The starting design is a nanobody that sits against strands and loops of a ketosteroid isomerase-like protein from Propionibacteriaceae, reaching a neighbouring helix as well. All structures and outcomes here are computed predictions, untested by experiment.

Target: MSDAEDVLAAARRRAEALSTGDADGLRASMHEECRWTSFAGLVLDRDDYIRRNTTTVGWAAQEIVQPLIRVIGDCAVLTGTVIDIVAGAGGEPEEFRLLITMTWIRDSGRWRLLAGHAGPRLRAAAED

Starting binder: EVQLVESGGGLVQAGGSLRLSCVASGIGSSLYFMAWYRQPPGNERDWVATIFGRRVFYADSVKGRFTVSRDNAKNTLYLQMNSLEPEDTATYYCWDVRAQIWGQGTLVTVSS

A model of the two together, with the target as the first chain:
């Protein structure tokens, strides 16, 4: 498989770990120095990201739509749209569309997320 | 393609009980993240309950009266409705949240 295919598979494994509350799977997908900038502008380290997204936010799915992946050596940048389906503390499911940029690094033969940045959440399709 | 079929609706006296079923089928079907909604006559669809993994959440209006369960072997989601009130009259829908698929609904009428 190409490096781009491997990066996309890693990104989809991370999305699956979110959707099943799999803290160990999230940790395996994320570099220890990972920083995630959330849709709300919070910057989270790996432990804070995992804790929030496996205890407070209920994840049903993240669909990665039309990803564009650039691979240069051991670094890859994924850009694209995600469709997030989540339930907050109240329990009612909601769907959001947002743009993401993710930086992946090959570390010990595995692609790991080093950085991510999510744009604002939108409830309904907006004009592109 | 995921398909959902609700059943078990009908006419019941206030104070009575009904159990609704939602049978899921098709490639990719799963009961992991499911919800029940209801649409009262002439109104918008209201959230009733969500099941997510092993956690279940209820709208305040149904807490203590309604219970969600599932049987993965039968690929079936249940909504047990007790102590029914006329305000519970609605068409009840199951929703596969991951697949974004609605069932066709089952009508529940609660008479006073």
């Amino acid at each position: 498989m190409s490096d781009a295919e491997d990066v996309l598979a890693a990104a989809r494994r991370r999305a699956e770990a979110l959707s099943t509350g799999d803290a160990d799977g999230l940790r395996a997908s994320m570099h220890e120095e990972c920083r995630w900038t959330s849709f709300a502008g919070l910057v989270l380290d790996r432990d804070d990201y995992i804790r929030r997204n496996t205890t407070t936010v209920g994840w049903a799915a993240q669909e990665i739509v039309q990803p564009l992946i650039r691979v240069i050596g051991d670094c890859a940048v994924l850009t694209g749209t995600v469709i997030d389906i989540v339930a907050g503390a109240g329990g009612e499911p909601e769907e959001f569309r947002l743009l993401i940029t993710m930086t992946w690094i090959r570390d010990s033969g595995r692609w790991r997320l080093l950085a991510g940045h999510a744009g604002p959440r939108l409830r309904a399709a907006a004009e592109d | 393609e995921v398909q959902l079929v609700e059943s078990g609706g009908g006419l019941v006296q206030a104070g009575g009980s009904l159990r609704l079923s939602c049978v899921a089928s098709g490639i990719g079907s799963s009961l992991y993240f499911m919800a029940w909604y209801r649409q009262p006559p002439g109104n918008e669809r209201d959230w009733v309950a969500t099941i997510f993994g092993r956690r279940v959440f209820y709208a305040d209006s149904v807490k203590g009266r309604f219970t969600v369960s599932r049987d993965n072997a039968k690929n079936t989601l249940y909504l047990q409705m007790n102590s029914l009130e006329p305000e519970d009259t609605a068409t009840y829908y199951c929703w596969d949240v991951r697949a974004q698929i609605w069932g066709q609904g089952t009508l529940v009428t609660v008479s006073s």

Numbering runs sequentially along each chain, without an antibody scheme. In CDR1, Tyr32 touches the target's Thr20, and Phe33 covers its Trp59, Ala60, Ala87 and Pro93. Framework Trp47, with Thr50 and Phe57 of CDR2, meets the target around Gly91, while the binder's Phe52 rests on target Gly58. In CDR3, Val97 touches target Ala60 and Pro93, and Arg98 forms a salt bridge with target Glu16. Each round is compared with the reference, the best design so far.

Problem: With arginine in place of Gln100, does the binder hold the target any differently?

Solution: Yes, it is predicted to hold on better. The CDR3 glutamine rests against the target's Ile85, whereas arginine forms salt bridges with its Glu63 and Glu95. A long, positive side chain probably suits this acidic patch. The variant becomes the reference.

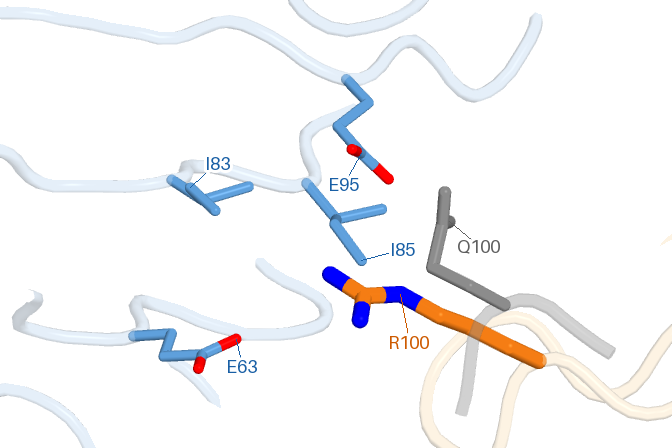
Arginine (orange) in place of Gln100 (gray), with target Glu63, Ile85 and Glu95 in blue. In every panel, a dashed line is a polar contact in that particular model; a bond that most other predictions lack is treated as absent in the text.

Problem: Is the binder improved by tyrosine in place of Phe57?

Solution: It appears not; predicted binding is about the same. Either ring lies against the target's Gly91, and the hydroxyl finds no new partner. Phe57 stays.

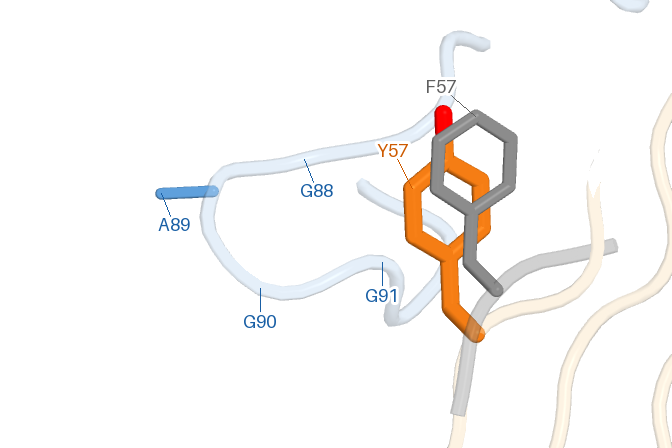
Tyrosine in place of Phe57, with target Gly90 and Gly91.

Problem: Are asparagine in place of Tyr32, lysine in place of Thr50 and tyrosine in place of Phe52 together an upgrade?

Solution: No, they are a large predicted downgrade, and the binder cannot be placed reliably. In the reference, Tyr32 touches target Thr20, Thr50 hydrogen-bonds to the target's Gly91 backbone, and Phe52 lies on target Val57 and Gly58. No one substitution can be singled out.

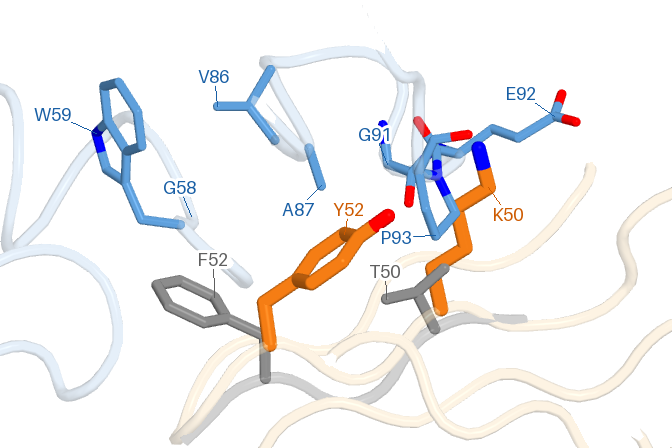
Lysine in place of Thr50 and tyrosine in place of Phe52, overlaid on the earlier pose, with target Gly58, Gly91 and Pro93.

Problem: Does phenylalanine in place of Arg98 improve recognition of the target?

Solution: No, predicted recognition worsens sharply, with no dependable pose. Arginine pairs with the target's Glu16 and leans on its Ala60. The ring has no charge and may also fit poorly, and this round cannot separate those explanations.

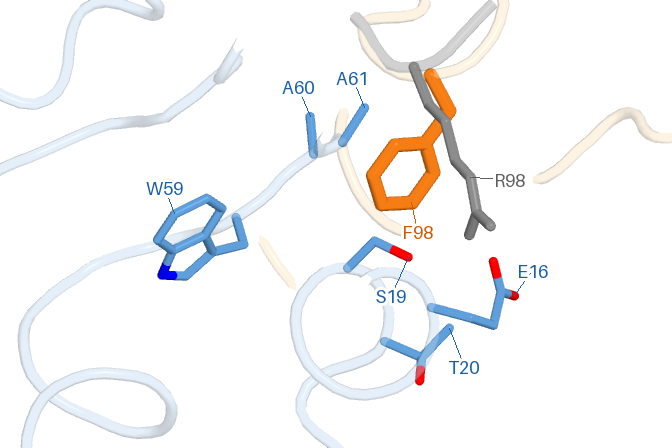
Phenylalanine in place of Arg98, overlaid on the earlier pose, with target Glu16 and Ala60.

Problem: Do lysine in place of Thr50, leucine in place of Phe52 and aspartate in place of Arg98 represent an improvement?

Solution: No, a large predicted regression, again without a trustworthy pose. Aspartate would face the like-charged target Glu16, lysine might crowd the target's Gly91, and leucine removes the ring beside its Gly58. Any of these could contribute.

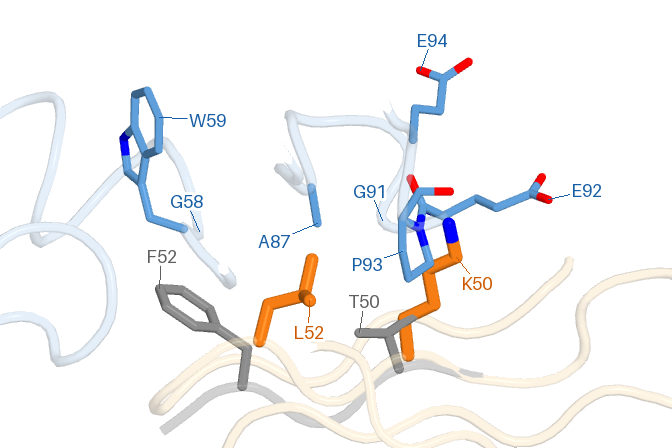
Lysine in place of Thr50 and leucine in place of Phe52, overlaid on the earlier pose, with target Gly58, Gly91 and Pro93.

Problem: Does arginine in place of Ala99 make a weaker or stronger partner?

Solution: Stronger, the prediction says. Neither residue keeps a lasting contact with the target, so contacts do not explain the gain. Extra positive charge in CDR3 may suit an acidic target at a distance. Arg99 joins the reference.

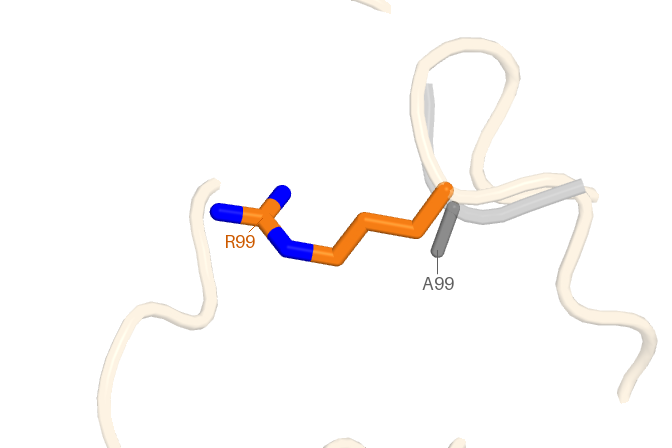
Arginine in place of Ala99, with no target residue near enough to draw.

Problem: With leucine in place of Phe33, does the binder's hold change?

Solution: Yes, it is predicted to lose much of its hold. The ring spans target Gly58, Trp59, Ala60, Ala87 and Pro93, while leucine only grazes target Ala60, Ala61 and Ile85. The binder shifts, and its Arg55 loses a hydrogen bond to the target's Thr55 backbone. A broad, flat side chain seems to help seat it.

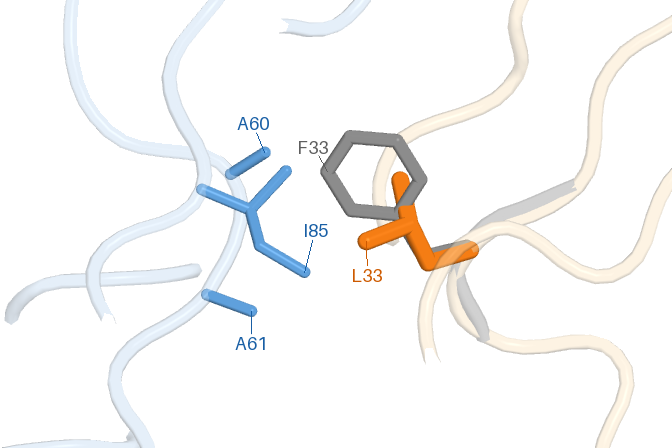
Leucine in place of Phe33, with the old binder overlaid on the new pose, beside target Ala60, Ala61 and Ile85.

Problem: Is the binder improved by threonine in place of Ala35?

Solution: It appears not; the prediction hardly moves. Threonine presses on the target's Pro93, which alanine only brushes. Small contacts appear elsewhere, but the binder's Arg55 loses its hydrogen bond, so gains and losses may cancel. Ala35 stays.

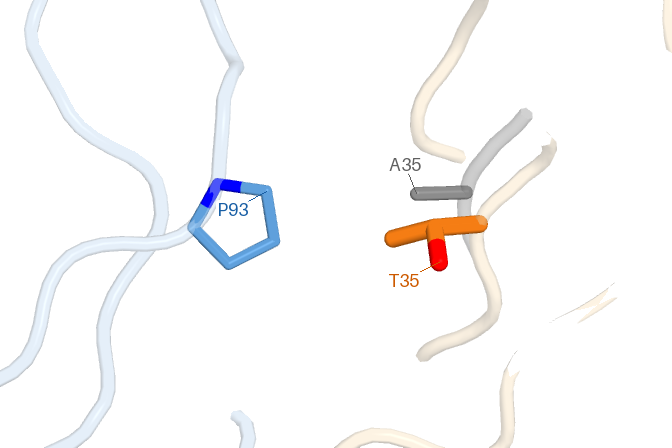
Threonine in place of Ala35, with target Pro93.

Problem: Is serine in place of Thr50 an upgrade over the reference?

Solution: Yes, a predicted upgrade. Serine keeps the hydrogen bond to the target's Gly91 backbone but no longer touches its Pro93. The binder's Ala35, Tyr37 and Trp47 now meet target Pro93, Glu92 and Gly90 respectively, although binder Tyr32 and Phe33 give up some contacts. Removing a methyl group may let this stretch of the target settle closer. Ser50 is carried forward.

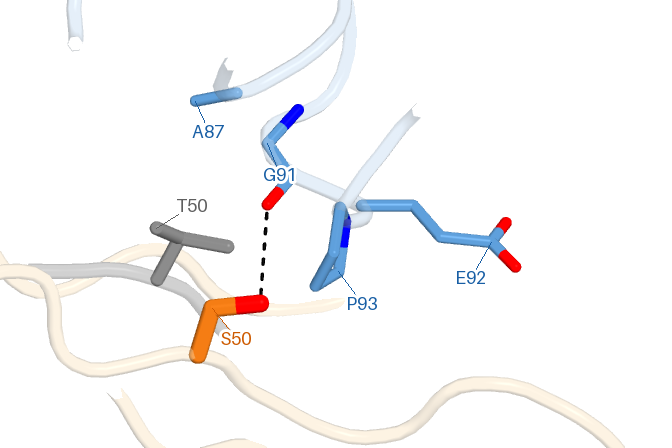
Serine in place of Thr50, with target Gly91, Glu92 and Pro93.

Problem: Do asparagine in place of Ser30, threonine in place of Ser50 and leucine in place of Phe52 improve recognition?

Solution: No, predicted recognition worsens. Position 30 stays clear of the target, and threonine keeps the hydrogen bond, but the contacts just gained by the binder's Tyr37 and Trp47 vanish. Phe52 by now nestles among target Trp59, Ala60, Val86, Ala87 and Pro93, whereas leucine reaches only target Gly58. Both the threonine and the leucine are plausible causes.

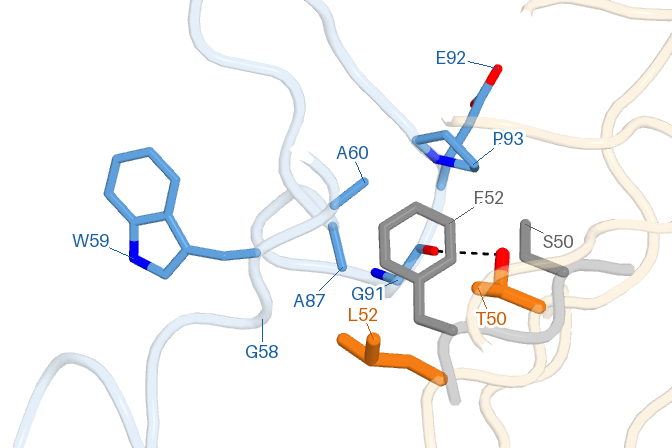
Threonine in place of Ser50 and leucine in place of Phe52, with target Gly58, Ala87, Gly91 and Pro93.

Problem: Do lysine in place of Tyr32, threonine in place of Val56 and tyrosine in place of Phe57 represent an improvement?

Solution: Yes, a predicted improvement, and all three enter the reference. Positions 32 and 56 make no persistent target contact before or after, and either ring at 57 touches target Ala87 and Gly91. The binder's Val97 gains contact with target Ile85, but little else explains the result. Tyrosine alone was neutral in an earlier background, and the credit cannot be assigned.

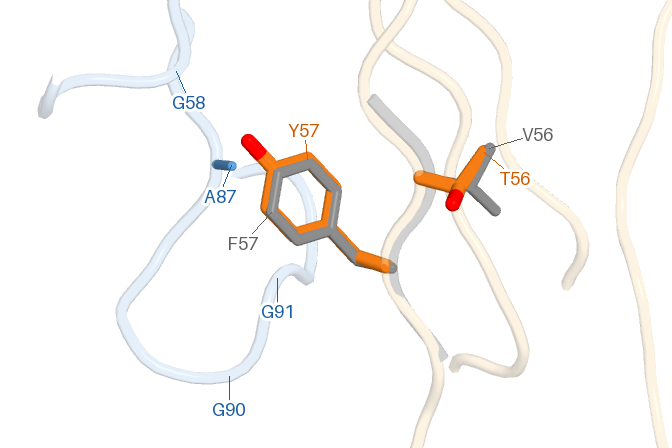
Threonine in place of Val56 and tyrosine in place of Phe57, with target Ala87 and Gly91.

Problem: Does leucine in place of Phe52, on its own, make a weaker or stronger partner?

Solution: Much weaker, by prediction. Leucine keeps target Ala60, Ala87 and Pro93 but loses Trp59 and Val86. The binder shifts, and its Arg98 trades target Glu16 for Glu63 and loses a hydrogen bond to the target's Ala60 backbone. Being hydrophobic is apparently not enough; the ring's size and shape seem to matter.

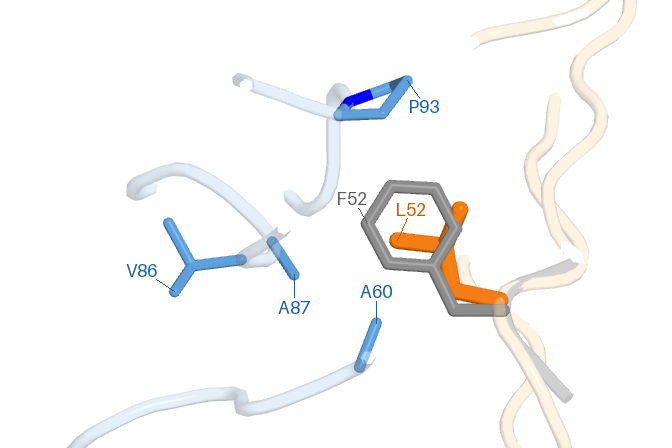
Leucine in place of Phe52, with the old binder overlaid on the new pose, beside target Ala60, Val86, Ala87 and Pro93.

Problem: With leucine in place of Phe52, asparagine in place of Arg55 and lysine in place of Arg100, does the hold change?

Solution: Yes, the predicted hold is far poorer. Leucine touches only target Ala87, asparagine loses the bond to the target's Thr55 backbone, and lysine pairs with target Glu95 but not Glu63. Leucine alone already costs heavily, so the other substitutions cannot be judged.

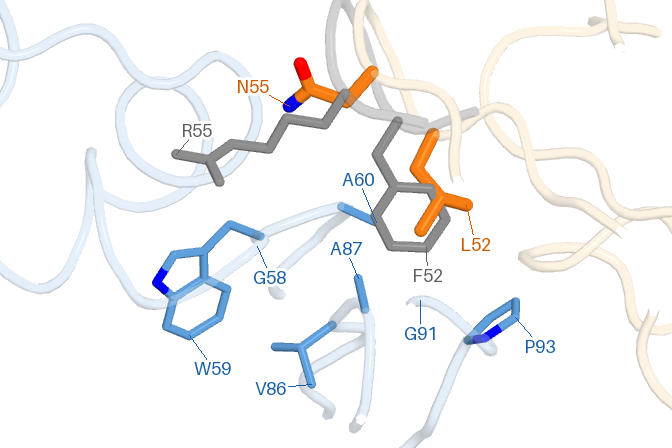
Leucine in place of Phe52 and asparagine in place of Arg55, with target Trp59, Ala87 and Pro93.

Problem: Is the binder improved by asparagine in place of Phe52?

Solution: It appears not; predicted binding worsens greatly. Asparagine hydrogen-bonds to the target's Trp59 backbone but gives up the ring's nonpolar contacts. The binder's Phe33 takes over target Ala87 and Pro93, yet neither this nor the new bond seems to compensate.

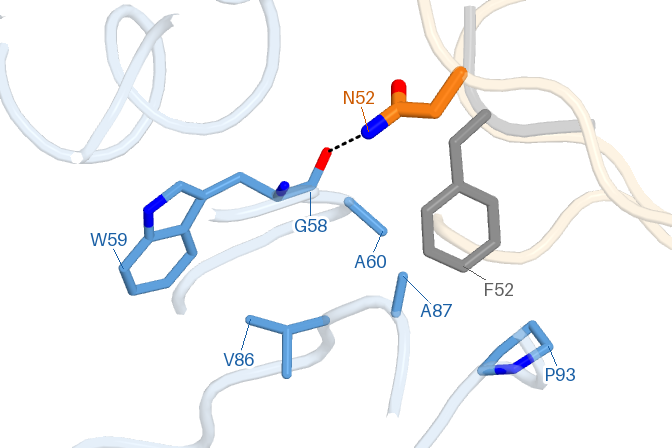
Asparagine in place of Phe52, with target Trp59, Ala60, Val86 and Ala87.

Problem: Are leucine in place of Phe52, asparagine in place of Arg55 and leucine in place of Arg98 an upgrade?

Solution: No, a steep predicted downgrade. Leu52 keeps only target Ala60 and Pro93, Asn55 loses its hold on target Thr55, and Leu98 meets target Ile85 instead of Glu16. In the shifted pose, the binder's Arg100 leaves target Glu63 and nears the like-charged target Arg97. Losing Phe52 could be enough to account for the drop.

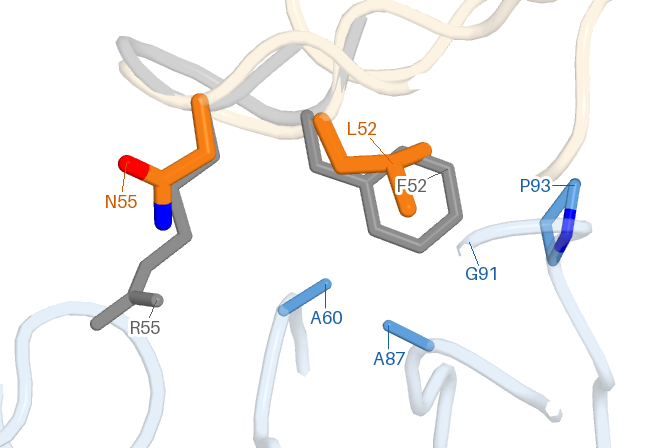
Leucine in place of Phe52 and asparagine in place of Arg55, with the old binder overlaid on the new pose, beside target Ala60 and Pro93.

Problem: Does valine in place of Arg98 improve recognition?

Solution: No; predicted recognition is essentially unaffected. Valine gives up the salt bridge to target Glu16 and the hydrogen bond to the target's Ala60 backbone, but lies against its Ala60 and Ala61. The charge thus seems dispensable, suggesting that phenylalanine's earlier trouble was one of fit. Arg98 stays.

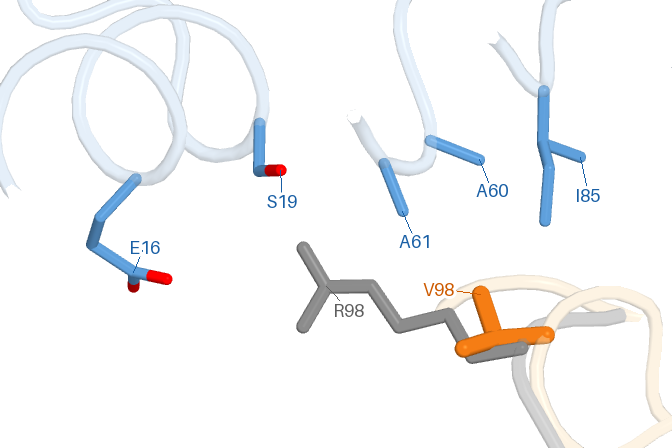
Valine in place of Arg98, with target Glu16, Ala60 and Ala61.

Problem: Does arginine in place of Ser50 represent an improvement?

Solution: No, a large predicted regression. The hydrogen bond to target Gly91 disappears, and the binder adopts a different pose, with the arginine at target Glu16 and Ala61. The long side chain probably cannot fit where serine sits, and a salt bridge elsewhere does not make up for it.

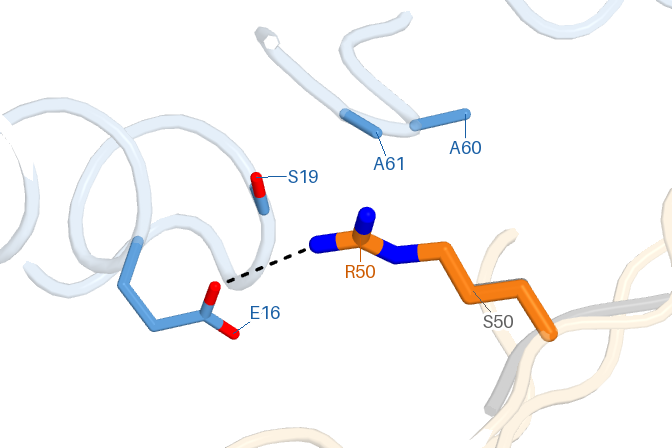
Arginine in place of Ser50, with the old binder overlaid on the new pose, beside target Glu16 and Ala61.

Problem: Does tryptophan in place of Arg98 make a weaker or stronger partner?

Solution: Far weaker, it is predicted. Tryptophan drops arginine's polar bonds and spreads over target Ala61, Gln62, Glu63 and Ile85, while the binder's Ala35 and Tyr37 lose target Pro93 and Glu92. Since valine is tolerated and phenylalanine is not, rigid bulk is the likely problem.

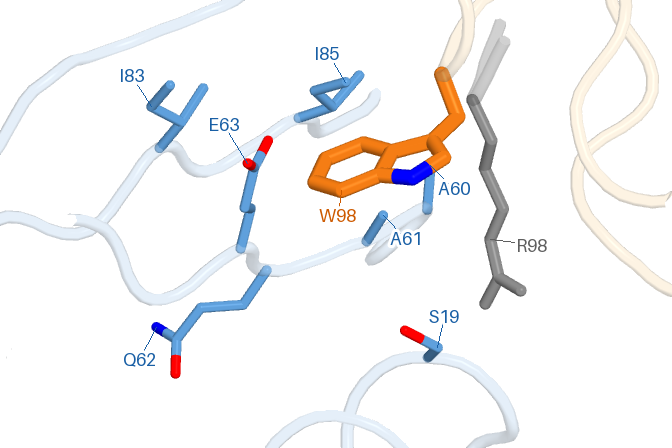
Tryptophan in place of Arg98, with target Ala61, Gln62, Glu63 and Ile85.

Problem: With tyrosine in place of Ser50, does the binder hold the target any differently?

Solution: Yes, its predicted hold falls greatly, and no reliable pose emerges. Tyrosine keeps a hydroxyl, but carries it on a ring probably too large for serine's spot beside target Gly91. Ser50 stays.

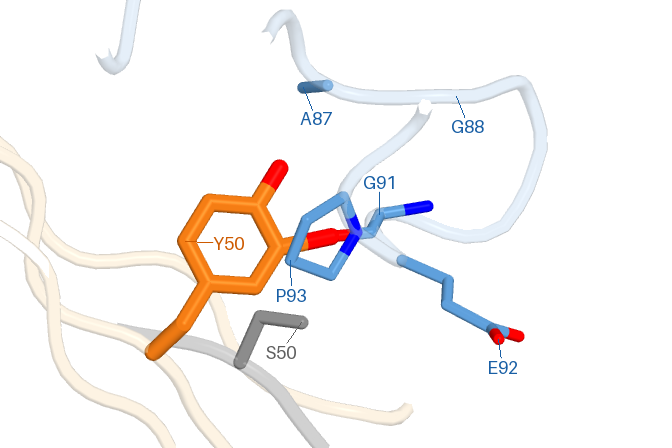
Tyrosine in place of Ser50, overlaid on the earlier pose, with target Gly91, Glu92 and Pro93.

The best design overall is the reference from round eleven, carrying Lys32, Ser50, Thr56, Tyr57, Arg99 and Arg100. It is predicted to bind far better than the start, with a confidently modelled interface.

Final binder: EVQLVESGGGLVQAGGSLRLSCVASGIGSSLKFMAWYRQPPGNERDWVASIFGRRTYYADSVKGRFTVSRDNAKNTLYLQMNSLEPEDTATYYCWDVRRRIWGQGTLVTVSS

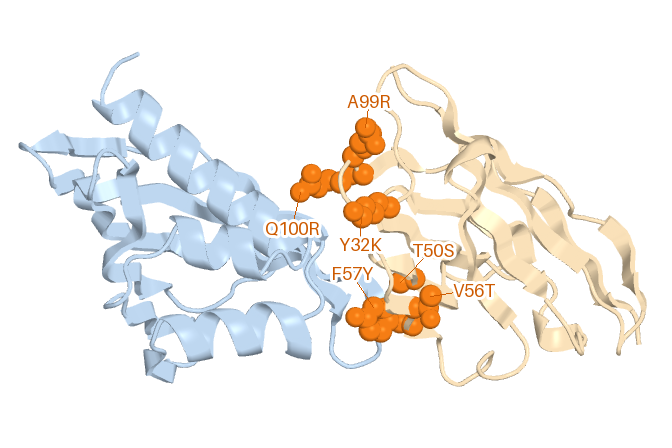
The final complex, with the target pale blue, the binder pale orange and side chains that differ from the start as orange spheres.

What does this target want? The predictions favor phenylalanine at binder positions 33 and 52, over the nonpolar surface around target Ala60. They favor a small hydroxyl at 50, serine ahead of threonine, bonded to the target's Gly91 backbone, with the binder's Trp47, Tyr37 and either ring at 57 lining the same stretch. In CDR3, they favor arginine at 100 for target Glu63 and Glu95, and at 99 for reasons the contacts leave open, while 98 accepts arginine or valine. They argue against long or bulky side chains at 50, aromatic rings at 98, and smaller replacements for the rings at 33 and 52.